Target, a four helix bundle protein from a Flavobacteriales bacterium: MELVRLIYIFASELPSDEKFNVISQLKRASVSIPLNIAEGVGRNTDKEFRHFLHIARGSLSEVNTILDLCVLLKFCKDNRIEILNGQEQKCAALINGLIKSIDRKHPS

Starting binder, a 69-residue minibinder: NDDDDDDDKEEDKLVIAILSNLLLAKMLLKIALQIIFPDDDDDELIKELDKEIDELSKELSKTIEKASQ

Predicted structure:
């Protein structure tokens, strides 16, 4: 409780350029998802493609964390973030499914 | 009043950008699946991708429509 209270007080005193920085990181992470998938599609091996899928999944986790931060800091409305989190989780499940399919093809 | 409108417009742009990137990611995943598994090994995953692409496209269109009002 005390730690959460201190974080909340500190966040309320952040300057507006820190809000811009958080939103910029969110946009950058979200763009990284399709860019890494596209990089993997351009590769010739399933192993290289799986590598870029792992990177894209990492960017999805970053988006999820930053969205939660935006709610905590009151930068965004909760109902808008809930829609984004739902779509992010569905995309992560699809990436995980494709990684599993590649792993079944190459079980070593 | 102008400040309030700018905040809503910036949030709408952010939501649209994120949904657009997720839609592109799903379309690229479908292309990748068809290239890597040209046999019909993952028809269920392809069907799920088509469903997800359709649902997200509708959500994106709805969000764009609201933002243009």
């Amino acid at each position: 409780m005390e730690l959460v209270r201190l974080i909340y007080i500190f966040a309320s005193e952040l300057p507006s350029d820190e809000k811009f920085n958080v939103i910029s990181q969110l946009k950058r992470a979200s763009v990284s998802i399709p860019l890494n998938i596209a990089e993997g599609v351009g590769r010739n091996t399933d192993k290289e493609f799986r590598h870029f899928l792992h990177i894209a999944r990492g960017s999805l986790s970053e988006v999820n964390t930053i969205l939660d931060l935006c709610v905590l800091l009151k930068f965004c409305k909760d109902n808008r973030i809930e829609i984004l989190n739902g779509q992010e989780q569905k995309c992560a499940a699809l990436i995980n499914g494709l990684i599993k399919s590649i792993d079944r093809k190459h079980p070593s | 009043n102008d400040d309030d409108d700018d905040d809503d417009k910036e949030e709408d742009k952010l939501v649209i950008a994120i949904l657009s990137n997720l839609l592109l990611a799903k379309m690229l995943l479908k292309i990748a699946l068809q290239i890597i598994f040209p046999d019909d090994d993952d028809d269920e995953l392809i069907k799920e991708l088509d469903k997800e692409i359709d649902e997200l496209s509708k959500e994106l269109s709805k969000t764009i429509e609201k933002a243009s009002q």

The site is a mostly helical face of the target. The binder's first helix runs from the target's Lys77 and Arg80, past Leu84, Ser30 and Pro34, to Phe49 and Lys105. Its second helix lies against the target's Ile83, Gln87, Lys90, Leu94 and Leu98. All structures and binding outcomes here are computational estimates, and none has been measured. Each round edits the best design so far, called the template.

Round 1 makes L14G, and predicted binding is far weaker. Leu14, in the binder's first helix, rests against the target's Ile23, Leu26 and Lys27, whereas the glycine variant cannot be placed reliably. Glycine removes that hydrophobic cover and loosens helices, and either effect could be responsible.

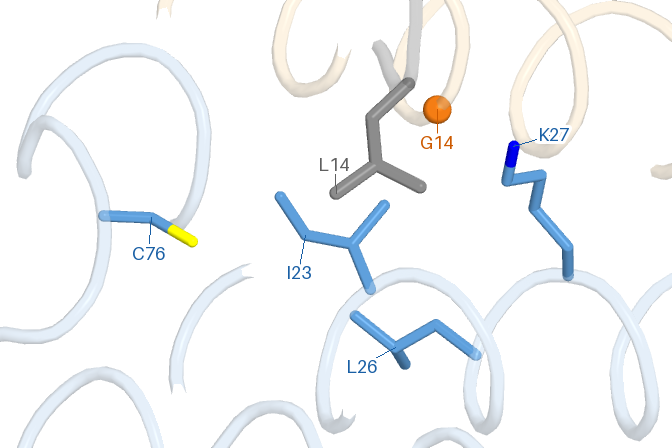
L14G near the target's Ile23, Leu26 and Lys27, with the old side chain gray, the new one orange and target residues blue. The close-ups each come from a single predicted structure, whose polar contacts are dashed; the text goes by what most predictions agree on, which may be fewer bonds.

Round 2 tries L28A, which is inferior by the score. Further along the same helix, Leu28 spans the target's Pro34, Ile37 and Ala38. Alanine reaches only Ile37, probably leaving this nonpolar patch underfilled.

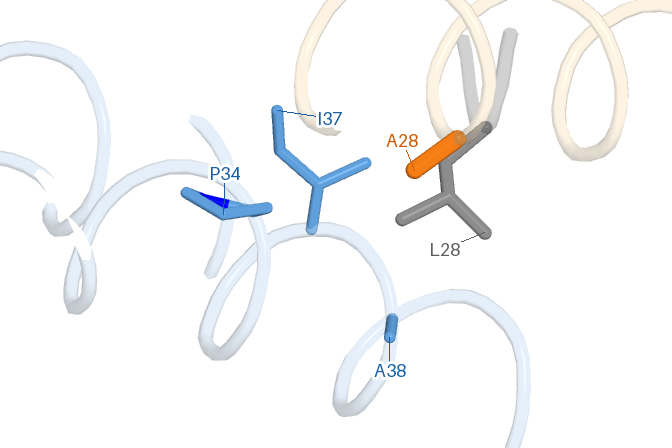
L28A beside the target's Pro34, Ile37 and Ala38.

With L22F in round 3, predicted binding is stronger. Leu22, midway along the first helix, meets only the target's Gln87. Phenylalanine keeps that contact and adds Ile33, Glu88 and Cys91, suggesting that the ring fills space between target helices that leucine leaves open. The binder's Leu29 also gains the target's Leu94, while its Lys26 loses Cys91. This design becomes the template.

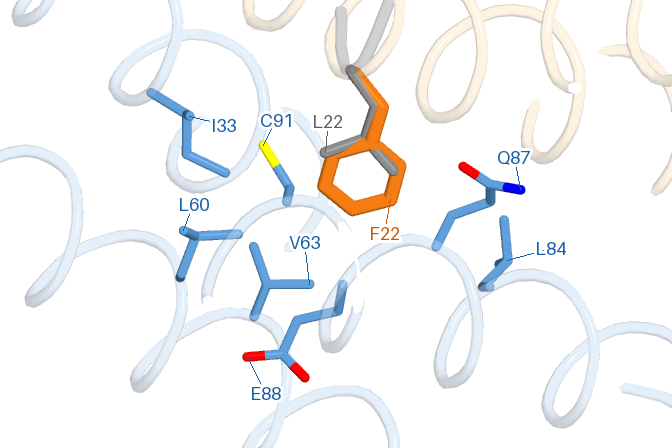
L22F among the target's Ile33, Leu60, Gln87, Glu88 and Cys91.

Round 4 pairs E11S with L56F, and the result is far inferior by the score. The binder's Glu11 forms a salt bridge with the target's Arg80, hydrogen bonds to the Lys77 backbone and touches Cys76. Leu56, in the second helix, lies against the target's Gln87. The variant has no dependable pose. Short, neutral serine cannot make a salt bridge, and phenylalanine may crowd its neighbours, but the two effects cannot be separated.

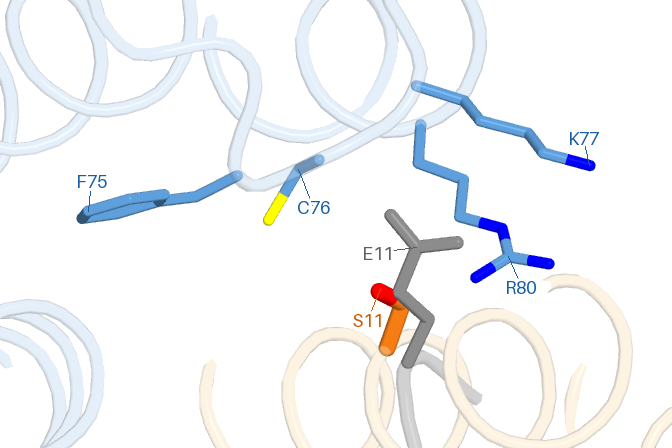
E11S near the target's Cys76, Lys77 and Arg80.

Round 5 makes L56E alone, and predicted binding weakens. Glutamate touches the target's Gln87 just as leucine does, and the binder's Lys26 regains Cys91, so the contacts do not explain the loss. A charge may be costly in a partly buried position.

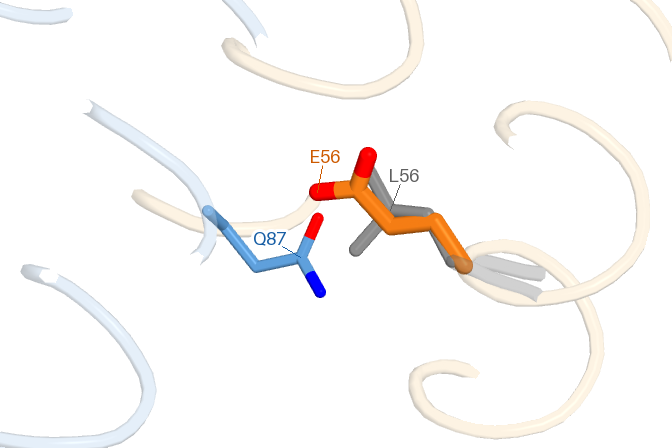
L56E beside the target's Gln87.

In round 6, A32V and K66L together give much weaker predicted binding. Ala32, late in the first helix, touches the target's Phe49, and valine adds Val41 and Leu98. In the second helix, Leu66 removes a positive charge near the target's Arg80 but finds no lasting partner. Both changes sound helpful, yet the binder's Leu29 loses Leu94. Branched valine may wedge the helices apart, although neither edit is tested alone.

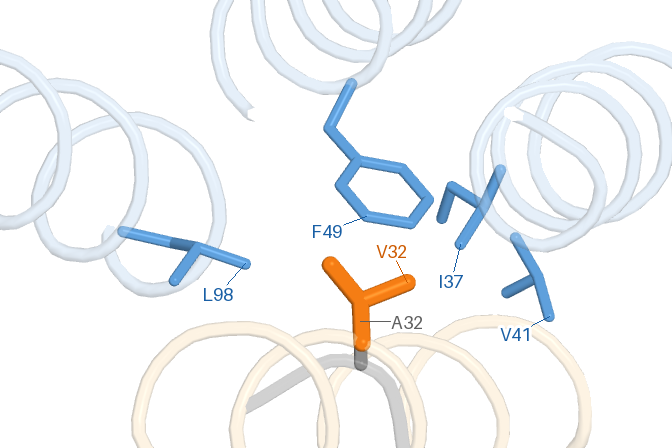
A32V near the target's Val41, Phe49 and Leu98.

Round 7 brings L24A, also inferior by the score. At this first-helix position, both leucine and alanine touch the target's Pro34. No partner is lost, but a methyl group presumably covers less of the proline ring.

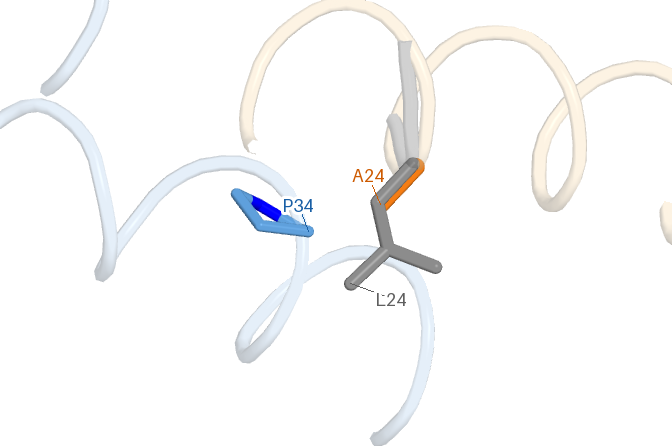
L24A beside the target's Pro34.

Round 8 combines D8R and E59W, and predicted binding is weaker. Asp8, early in the first helix, forms a salt bridge with the target's Lys77. Arginine gives this up and only grazes Arg80, a like charge. In the second helix, tryptophan meets the target's Ile83 as glutamate does. The binder's Glu11, Leu14 and Phe37 each lose a contact as well. Charge reversal is a plausible cause, though the bulky tryptophan may contribute.

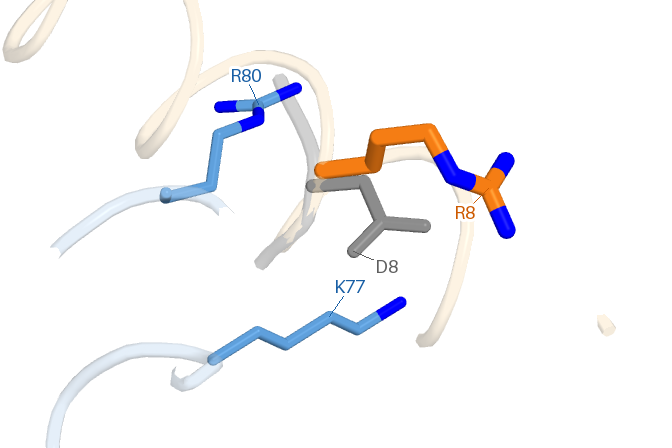
D8R near the target's Lys77 and Arg80.

I36N, in round 9, is inferior to the template by the score. Ile36 ends the first helix, touching the target's Phe49 and Ile102 while its backbone hydrogen bonds to Lys105. Asparagine keeps only Phe49, though the binder's Phe37 picks up Leu98. A polar amide seems a poor match for these hydrophobic neighbours.

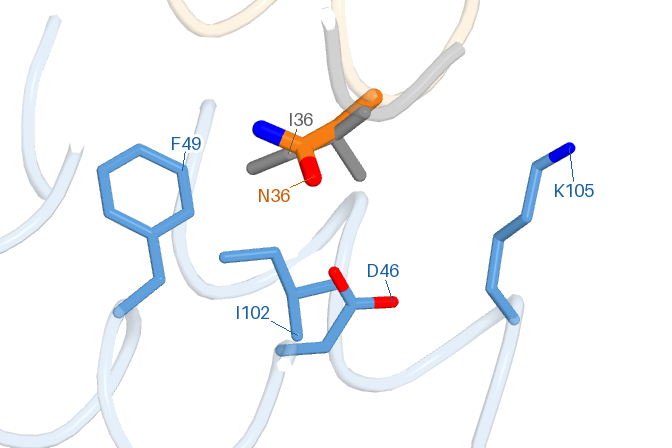
I36N among the target's Asp46, Phe49, Ile102 and Lys105.

Round 10 makes L28I, and predicted binding is weaker. Isoleucine retains leucine's contacts with the target's Pro34, Ile37 and Ala38, but the binder's Leu29 loses Leu94. Branching closer to the backbone may shift the fit. Taken with the alanine result, this suggests that both size and shape matter here.

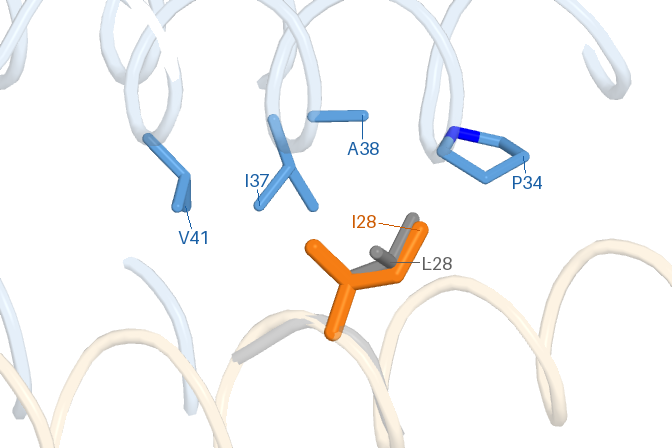
L28I against the target's Pro34, Ile37 and Ala38.

For N21P in round 11, predicted binding is far weaker. The binder's Asn21 hydrogen bonds to the target's Ser30 and lies against Val31 and Pro34. Proline keeps these neighbours but loses the bond. Lacking a backbone NH, it also tends to kink a helix, which may explain why the binder's Glu11 and Leu14 lose contacts while Ile18 gains one.

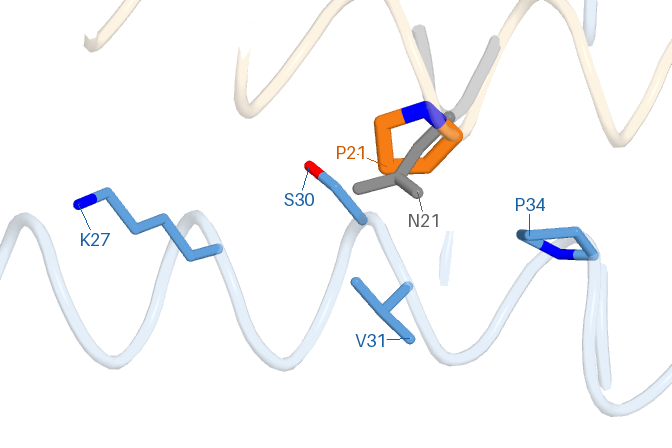
N21P near the target's Ser30, Val31 and Pro34.

Round 12 tries A32G, which is superior by the score. Where alanine touches the target's Phe49, glycine only brushes Phe49 and Val41. The binder's Leu29 gains Leu98, while its Ile36 loses the backbone bond to Lys105. Removing the methyl group may let the helix settle closer, which would also fit the result with valine in round 6. A32G joins L22F in the template.

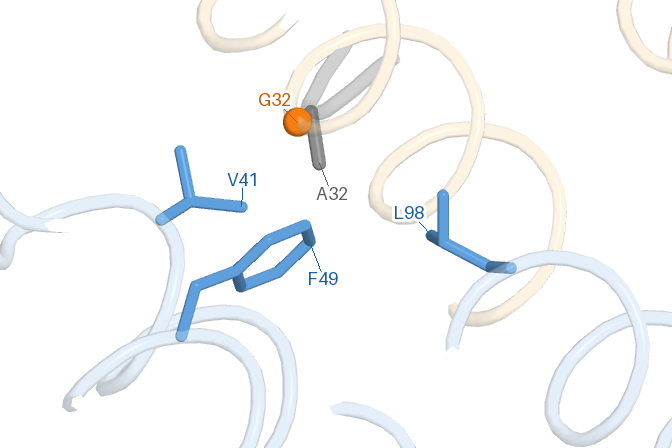
A32G near the target's Val41, Phe49 and Leu98.

Round 13 pairs F22R with I31F, and predicted binding is much weaker. In the template, Phe22 sits among the target's Ile33, Leu60, Gln87, Glu88 and Cys91, while Ile31, on the same binder helix, scarcely reaches Val41. No reliable pose emerges for the variant. Burying arginine's charge in the ring's pocket is probably costly, but the added bulk at position 31 may matter too.

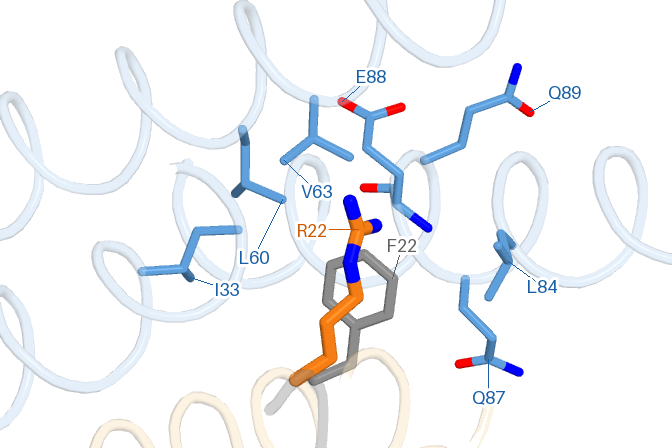
F22R, laid onto the earlier design's pose, near the target's Ile33, Leu60, Gln87 and Glu88.

F22I and K26P, in round 14, are together far inferior by the score. The binder's Lys26 hydrogen bonds to the target's Gln87 and touches Leu94, and the variant's placement is too uncertain to assign new contacts. Isoleucine lacks the ring's reach, while proline cannot make lysine's bond and likely disrupts the first helix. Either could account for the loss.

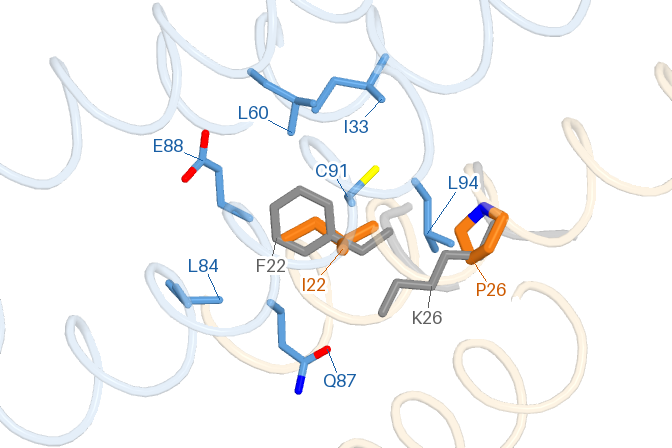
F22I and K26P near the target's Ile33, Gln87, Cys91 and Leu94.

Round 15 combines F22K and F37Q, giving far weaker predicted binding. Phe37, in the loop between the binder's helices, lies against the target's Ser101, Ile102 and Lys105. With both rings replaced by polar side chains, the model finds no convincing pose. Lost hydrophobic burial is a likely reason, though each edit's share is unknown.

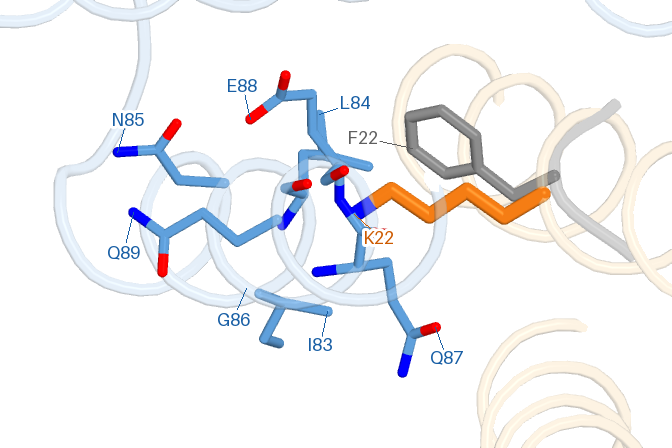
F22K, laid onto the earlier design's pose, near the target's Leu84, Gln87 and Glu88.

Round 16 makes I36V and T63L, and predicted binding is stronger. Valine keeps isoleucine's current contacts with the target's Asp46 and Phe49, drops Ile102 and recovers the backbone bond to Lys105. Unlike asparagine, it remains nonpolar. Neither threonine nor leucine at position 63, in the second helix, holds a target contact, although leucine may stabilize that helix. The binder's Asp8 gains a salt bridge with Arg80, and its Leu29 loses Leu98. The gain belongs to the pair, and both edits are kept.

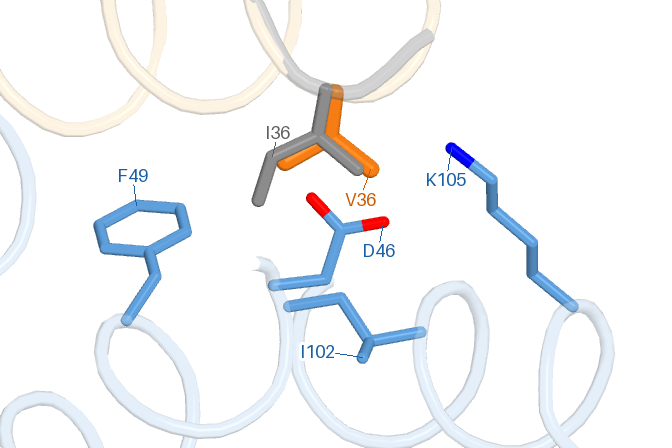
I36V among the target's Asp46, Phe49, Ile102 and Lys105.

The best design overall carries L22F, A32G, I36V and T63L. It is far superior to the start by the score, and its interface is predicted with confidence.

Final binder: NDDDDDDDKEEDKLVIAILSNFLLAKMLLKIGLQIVFPDDDDDELIKELDKEIDELSKELSKLIEKASQ

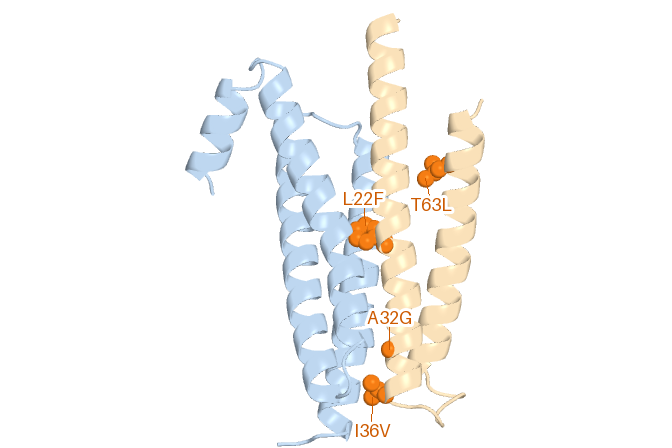
The final complex, with the target pale blue, the binder pale orange and side chains that differ from the start as orange spheres.

For this target, the predictions favor an unbroken first helix with a well-fitted hydrophobic face. Binder position 22 does best with phenylalanine, which enters the pocket around the target's Ile33, Leu60 and Cys91. Leucine is preferred at 14, against the target's Ile23 and Lys27, and at 24 and 28, around Pro34. Position 32, facing the target's Phe49, favors minimal bulk, and 36 favors a nonpolar side chain. On the second helix, leucine is preferred to glutamate at 56.

The favored designs also keep acidic residues at binder positions 8 and 11 opposite the target's Lys77 and Arg80, hydrogen bonds from Asn21 to the target's Ser30 and from Lys26 to its Gln87, and a ring at 37. Apart from position 21, that evidence comes from paired edits and is less certain. The predictions argue against proline within the first helix, trimming its contacting leucines and, more tentatively, placing a positive charge at 8 or 22.